# Editing a minibinder against a Chitinophagaceae sensor histidine kinase

The binder covers a patch of the target where a helix runs alongside the exposed edge of a β-sheet. The sheet edge offers backbone hydrogen bonds, while the helix presents a mix of nonpolar, polar and acidic side chains. The target is a sensor histidine kinase from Chitinophagaceae, and the sequence here may be just one of its domains.

Target sequence: MHPQKGNVLVKTDICYLIEEMIVRYSSVVEEKKIILSLSCPLNTHWIVAESATLNEVFEILLKNMLDLSNEAEVIELSIIPGDLFLTVDFLNRSRSVGAEQLHAFFTDSANMYHTSLYKASELAIHALAGEIMYGSSEETGTFFRLKIKES

Starting binder, 65 residues: MTEEELEKKAKEIVEEIKKIFGVEEDDDMEVEIEPKPNSDFTAFKLRIEKDGTRRTIFVFVPREQ

Modelled complex:
Amino acid sequence: MHPQKGNVLVKTDICYLIEEMIVRYSSVVEEKKIILSLSCPLNTHWIVAESATLNEVFEILLKNMLDLSNEAEVIELSIIPGDLFLTVDFLNRSRSVGAEQLHAFFTDSANMYHTSLYKASELAIHALAGEIMYGSSEETGTFFRLKIKES
Amino acid sequence: MTEEELEKKAKEIVEEIKKIFGVEEDDDMEVEIEPKPNSDFTAFKLRIEKDGTRRTIFVFVPREQ
């Protein structure tokens, strides 16, 4: 049975999708002189999901990490397969925004500047059967950790 | 940019990235140059395969420069 319009599930190469996304953000990355790296497993890893949803969540997380980062900082993206969940990490080790403020960005649906992070968290839970974890401290920097249920 | 200019730029980028990430001189680092159609930028993708992972470092250079 074919999926209905707007709910098409396809076998998606996550690393390919993220590389394409990074290239689309080339203007912002170059303007801020940000160094961006992506670490992927050597074996191709597939997720069955609606690609529009994956793109939206990935773009929200990348855009917000870029916005939080200062000029010439390093952003590290990592794709980590697991038994039940694929993990996608976004990390800036040199940037701290404070744990309480970051928590508000993900939980306050009324905040105009942060409604996108709230939406990404909702999509991860309800559309990807996963979650977004996050943290920020002087010791660790700022991270977003997206978990997507393996299928 | 001419092919010669792109190769010179790629060498400069490789040296800078090796310093930043502490890449050993004889580690395999492949450089892919991707002049995207309809893009204002040339993408330099530096790839290092080590310990079961492939790391890709992205550097974007304006095409008109």
């Amino acid at each position: 049975m074919h999926p209905q319009k707007g709910n098409v599930l396809v076998k998606t190469d996550i690393c390919y999708l993220i590389e394409e996304m990074i290239v689309r953000y080339s203007s912002v990355v170059e303007e801020k002189k940000i160094i961006l790296s992506l670490s992927c497993p050597l074996n191709t890893h597939w997720i069955v999901a609606e690609s529009a949803t994956l793109n939206e969540v990935f773009e929200i997380l990348l855009k917000n990490m870029l916005d939080l980062s200062n000029e010439a900082e390093v952003i590290e993206l990592s794709i980590i397969p697991g038994d039940l969940f694929l993990t996608v990490d976004f990390l800036n080790r040199s940037r701290s925004v404070g744990a309480e403020q970051l928590h508000a960005f993900f939980t306050d649906s009324a905040n105009m500047y942060h409604t996108s992070l709230y939406k990404a968290s909702e999509l991860a839970i309800h559309a990807l059967a996963g979650e977004i974890m996050y943290g920020s401290s002087e010791e660790t920097g700022t991270f977003f950790r997206l978990k997507i249920k393996e299928s | 940019m001419t092919e010669e200019e792109l190769e010179k730029k790629a060498k400069e980028i490789v040296e800078e990235i090796k310093k930043i990430f502490g890449v050993e001189e004889d580690d395999d680092m492949e450089v892919e140059i991707e002049p995207k159609p309809n893009s204002d930028f040339t993408a330099f993708k530096l790839r290092i395969e080590k310990d079961g992972t492939r790391r890709t470092i992205f550097v974007f250079v304006p095409r008109e420069q």

The binder's third strand and the loop before it pair with the target's backbone at L36, L38, C40 and L42. Binder F41, F58 and F60 lie against the target helix, where binder K45 and R47 form salt bridges with E19.

All structures and outcomes here are computed by a structural model, so they are plausible but have not been measured. Each mutant is made from, and compared with, the baseline, meaning the best design so far.

## I57L

Binder I57, in the third strand, only grazes target I35, L36 and S37. What happens when it becomes its isomer, leucine?

Result: The mutant scores below the baseline and is dropped. L57 rests against target S37, while binder K36 loses contact with target V23. Isoleucine branches at its β-carbon, a shape that favors strands, so it may support the pairing strand better.

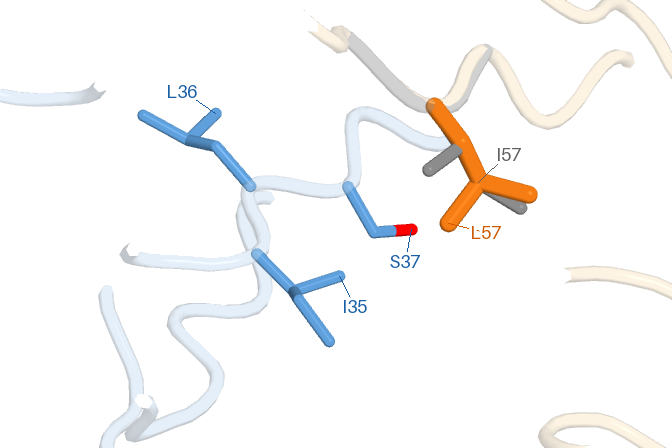
I57L beside target I35, L36 and S37, with the old side chain in gray, the new one in orange and target residues in blue. These views use one predicted model apiece and draw its polar contacts as dashes; a bond that most other predictions lack is treated as absent in the text.

## K36V

Binder K36 sits in a loop and leans on V23 of the target helix. How does valine fare there?

Result: It scores above the baseline, and K36V is carried forward. V36 touches target V23 and S26. Binder K45 also settles against target E19, while binder F41 leaves target S26. A compact nonpolar side chain probably suits the neighborhood of V23 better than a flexible, charged one.

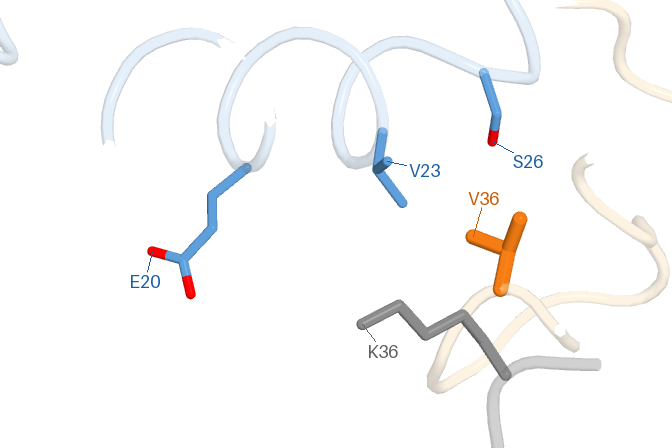
K36V with target E20, V23 and S26.

## T53I

Binder T53, in the third strand, makes only glancing contact with target C40, P41 and L42. Does replacing it with isoleucine matter?

Result: The mutant scores about level with the baseline, so T53 stays. I53 lies against target S39 and C40, but binder F21 and R55 lose contacts with target S37, and binder K45 loses its packing against target E19. The gains and losses may cancel.

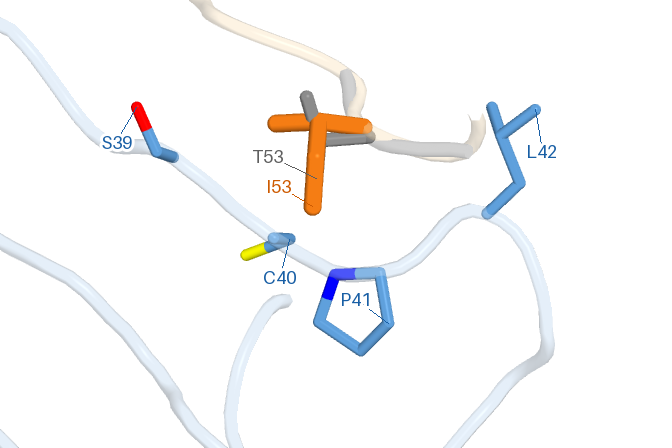
T53I with target S39, C40, P41 and L42.

## E49R

Binder E49, in the second strand, rests on target L42. What does reversing its charge with arginine do?

Result: The score hardly moves, and the edit is not kept. R49 touches target L42 too, suggesting that this contact uses the side chain's hydrocarbon stem more than its charged tip.

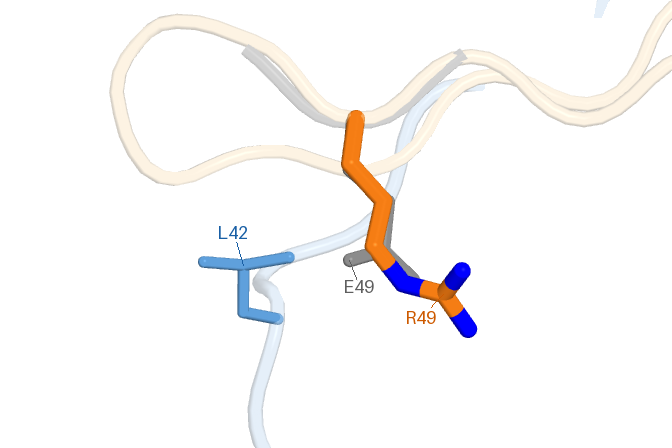
E49R with target L42.

## K45N, R54V, R55S and T56F

Binder K45 forms a salt bridge with target E19. Binder R55 forms another with target E76 and hydrogen-bonds to S37, while its neighbors R54 and T56 pair through the backbone with target C40 and L38. How does a mutant with N45, V54, S55 and F56 compare?

Result: It scores far below the baseline and is discarded. The model cannot place the binder on the target with confidence, so there are no new contacts to read. Removing the charged partners of the glutamates, or crowding the strand pair with phenylalanine, could be responsible, but the edits cannot be separated.

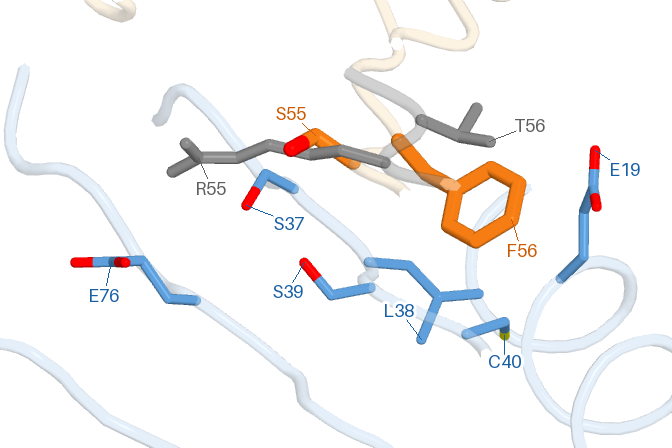
T56F and R55S, overlaid on the baseline pose, with target E19, S37, L38, S39, C40 and E76.

## R55T

Binder R55 reaches from the third strand to target S37 and E76. What follows if it alone changes, to a short, uncharged threonine?

Result: Mutant and baseline score about the same, and R55 remains. T55 hydrogen-bonds to target S39, which binder T53 now touches as well. The salt bridge to E76 appears dispensable, at least when the replacement suits a strand and finds a polar partner.

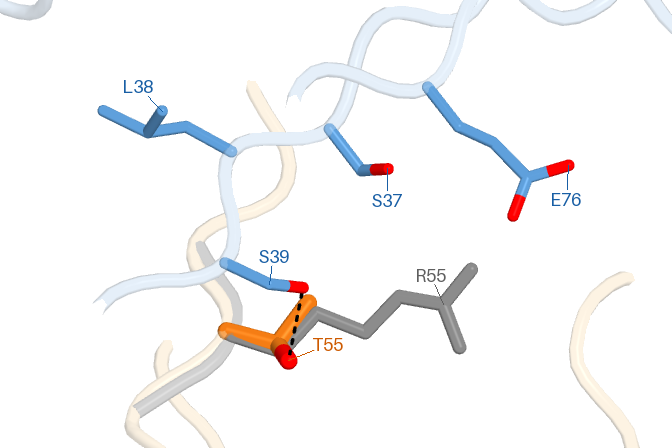
R55T with target S37, L38, S39 and E76.

## V36F, F41H, R54Q and F58M

Binder V36 touches target V23 and S26, and binder F41 touches S27 and E30. Binder R54 and F58 pair with the backbone of target C40 and L36, with the F58 ring against E19, I22 and L36. What comes of installing F36, H41, Q54 and M58 together?

Result: The combination scores far below the baseline and is set aside. F36 keeps target V23 but loses S26, and M58 trades side-chain contact with target L36 for L38. H41 and Q54 keep the old partners, and binder I17 gains target I35. These modest shifts do not explain so large a drop.

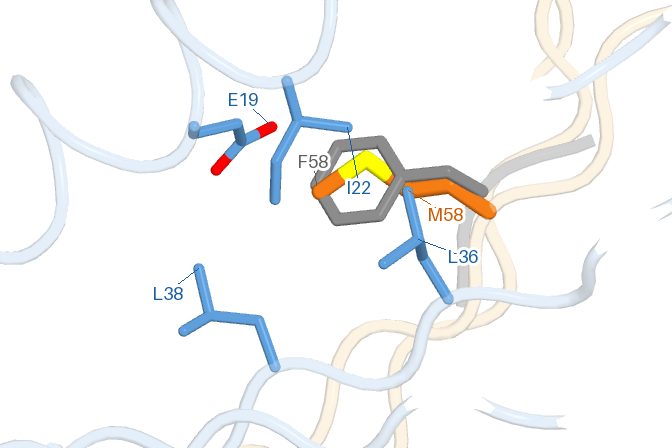
F58M with target E19, I22, L36 and L38.

## F41L, E49K, R54L and F58L

Binder F41 and F58 face the target helix, E49 touches target L42, and R54 pairs with target C40. Suppose E49 becomes lysine and the other three become leucine. Where does the mutant land?

Result: This one scores above the baseline, and all four edits are carried forward. L41 touches target S26 and E30, K49 stays on L42, and L54 and L58 keep their backbone bonds, with the L58 side chain resting only on I22. Binder I17 and I57 gain target I35 and S37 respectively, while binder R55 loses its salt bridge. The surfaces may fit together better overall, though no single edit can take the credit.

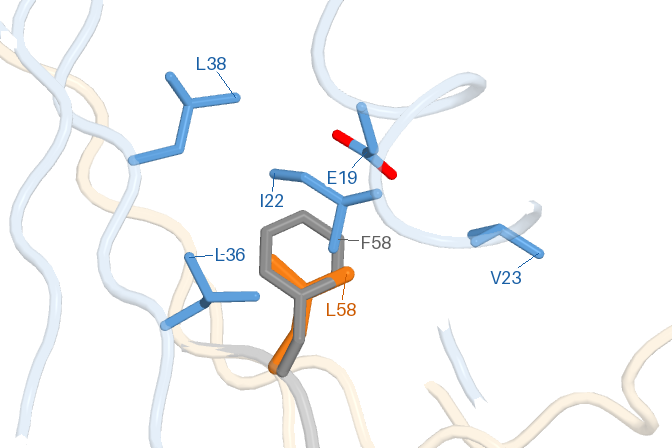
F58L with target E19, I22, V23, L36 and L38.

## L58F

Binder L58 contacts target I22 and pairs with the backbone of L36. What is the effect of restoring phenylalanine here alone?

Result: The mutant scores on a par with the baseline, which keeps L58. The ring regains target E19 and L36, while binder K45 and I57 lose their packing against target E19 and S37. Either residue seems to serve, so the preceding gain probably owes more to the other three edits.

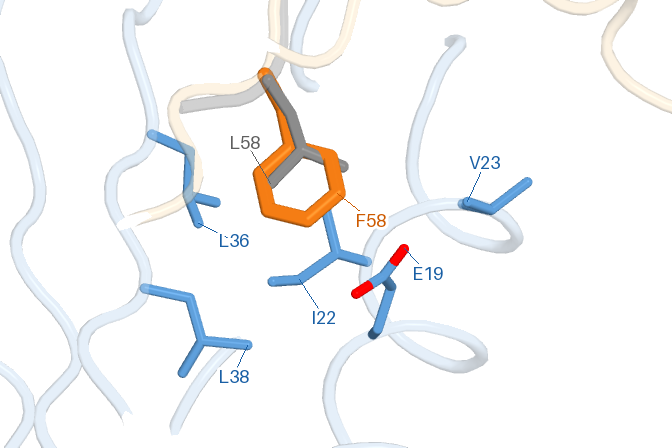
L58F with target E19, I22, V23, L36 and L38.

## G52S, L54Q, R55E and T56E

Binder G52, L54 and T56 make backbone hydrogen bonds to target L42, C40 and L38, and binder R55 bonds to target S37 and S39. How does this stretch respond to serine at 52, glutamine at 54 and glutamates at 55 and 56?

Result: The score falls far below the baseline, and the edits are dropped. The binder adopts a different pose, in which S52 and Q54 have no stable target contact. E55 hydrogen-bonds to target S137 and sits against the like-charged E139, while E56 just brushes S136 and S137. Losing a flexible loop glycine and adding acids near an acidic surface could each disfavor the original pairing.

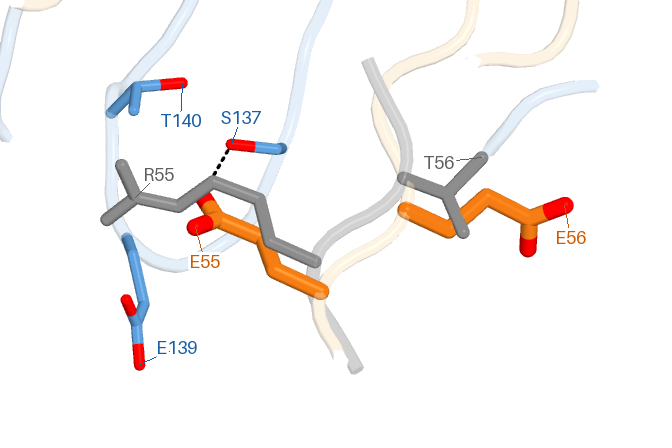
R55E and T56E, with the baseline binder overlaid on the mutant, beside target S137, E139 and T140.

## T53I alongside L54

Binder T53 now has leucine as a neighbor and lightly brushes target C40 and L42. How does isoleucine do in this setting?

Result: Again it scores about even with the baseline and is not kept. I53 rests on target S39, a small polar residue that probably offers little reward for extra nonpolar surface.

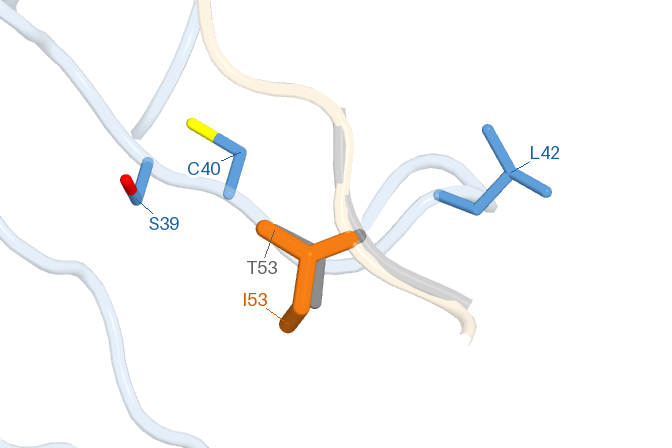
T53I with target S39, C40 and L42.

## L58T

Binder L58 meets both the target helix, at I22, and the target strand, at L36. Threonine favors strands but is smaller and more polar. How does it compare?

Result: L58T scores far below the baseline, so leucine stays. The binder is repositioned, and T58 pairs with the backbone of target L38 instead of L36. Since leucine, phenylalanine and methionine all preserve the L36 pairing, a sizable nonpolar side chain against I22 likely holds the strands in register.

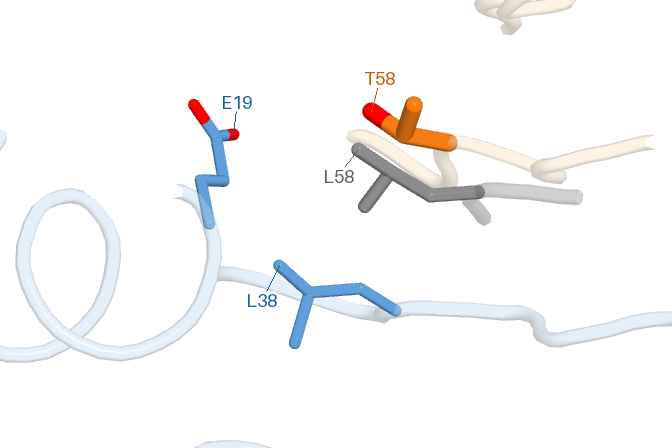
L58T, with the baseline binder overlaid on the mutant, beside target E19 and L38.

## I17F, I20M, K45H and L54F

In the binder's helix, I17 touches target I35, and I20 skims I35 and V74. Binder K45 forms a salt bridge with target E19, and binder L54 pairs with target C40. What happens with phenylalanines at 17 and 54, methionine at 20 and histidine at 45?

Result: The mutant scores far below the baseline and is discarded. F17 and M20 both contact target I35, and H45 has a hydrogen bond to E19 in place of the salt bridge. F54 keeps its pairing and leans on target L42, but binder G52 loses its backbone bond there. Binder F21 and I57 also lose target V74 and S37. Added bulk and the missing salt bridge may both contribute.

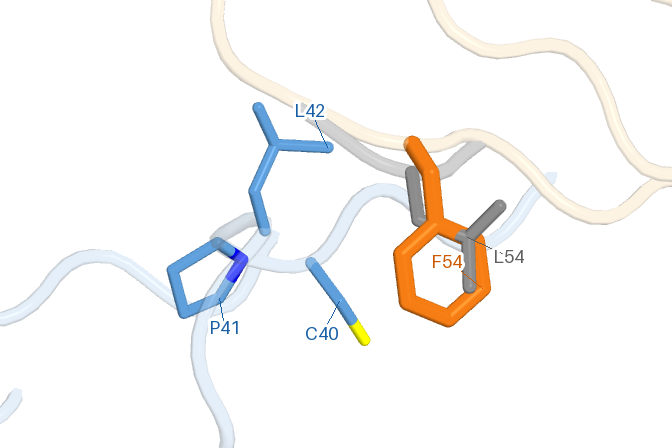
L54F with target C40, P41 and L42.

## F60L

Binder F60, in the third strand, spreads across target I22, V23, S26, V29 and E30. What does leucine do in its place?

Result: It scores below the baseline, and F60 is retained. L60 reaches target S26, V29 and E30 but misses I22 and V23. Binder L58 shifts from target I22 to L36, and binder V36 and K45 lose packing against the helix. The broad ring seems to fill space that leucine cannot, supporting nearby contacts as well.

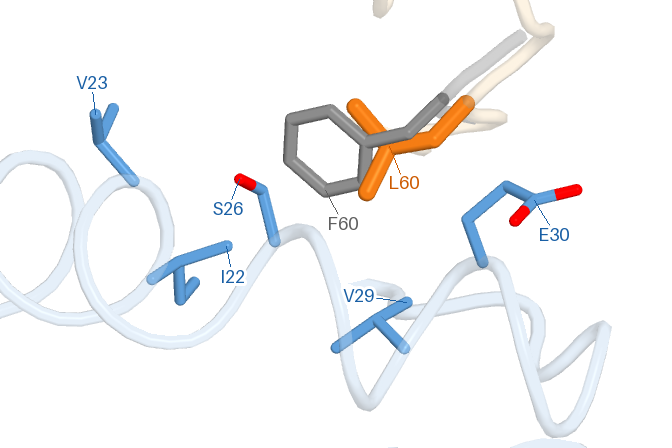
F60L with target I22, V23, S26, V29 and E30.

## I20Y, L41N, I57Q and F60N

Binder L41 and F60 cover the target helix around S26 and E30. Binder I57 touches target S37, and binder I20 grazes target I35 and V74. How does the design fare with tyrosine at 20, glutamine at 57 and asparagines at 41 and 60?

Result: It scores far below the baseline and is not adopted. No reliable placement on the target emerges. Making this nonpolar face polar probably removes much of its packing, consistent with F60L, although the individual effects are unknown.

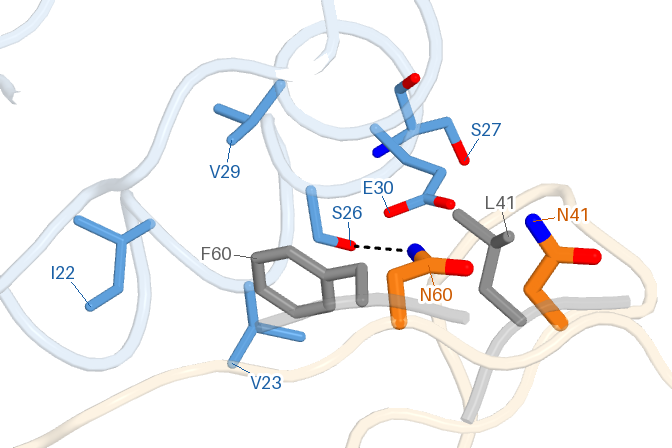
F60N and L41N with target I22, V23, S26, S27, V29 and E30.

## K49M

Binder K49 lies against target L42. Does methionine, similar in length but uncharged, make a difference?

Result: The score is essentially unchanged, so K49 stays. M49 touches target L42 just as glutamate, arginine and lysine do, again suggesting that charge matters little here.

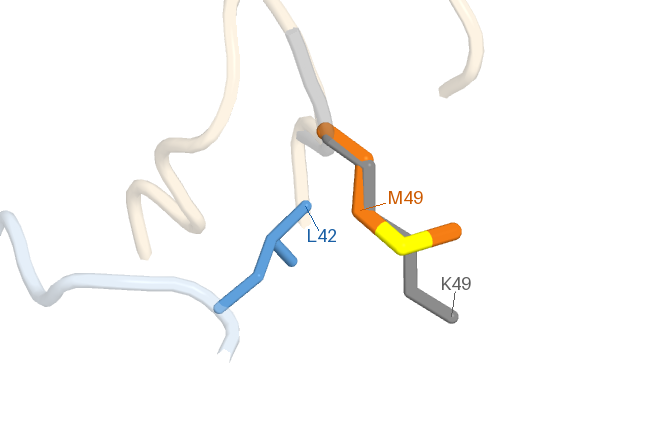
K49M with target L42.

## The resulting design

The best design overall carries K36V, F41L, E49K, R54L and F58L. It scores far above the starting binder, and its interface is predicted with confidence.

Final sequence: MTEEELEKKAKEIVEEIKKIFGVEEDDDMEVEIEPVPNSDLTAFKLRIKKDGTLRTILVFVPREQ

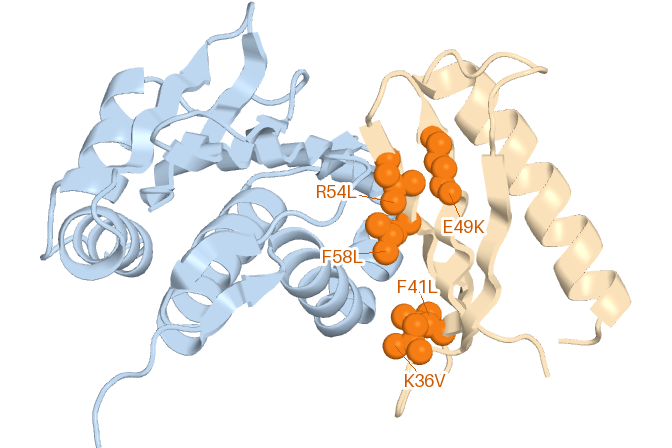
The whole final complex, with the target in pale blue, the binder in pale orange and side chains that differ from the start as orange spheres.

## What this target wants from a binder

The predictions favor a strand that extends the target's sheet, with the backbone of binder positions 52, 54, 56 and 58 bonded to target L42, C40, L38 and L36. Against the target helix they favor nonpolar binder side chains: leucine or phenylalanine at 58, phenylalanine at 60 and a compact valine at 36. Leucines at binder 41 and 54 belong to a favored combination, though neither is tested alone.

The best design also keeps binder K45 and R47 beside target E19, and binder I17 and F21 over target I35, but no mutant isolates their contributions. There is room for variety at binder 49, which accepts long side chains of any charge, at 53, which accepts threonine or isoleucine, and at 55, which accepts arginine or threonine.

The predictions argue against a small polar residue at binder 58 and against leucine at 57 or 60. Less specifically, they disfavor combinations that put acids on the pairing strand, make the helix-facing surface polar, or add aromatic bulk while removing the charge at 45.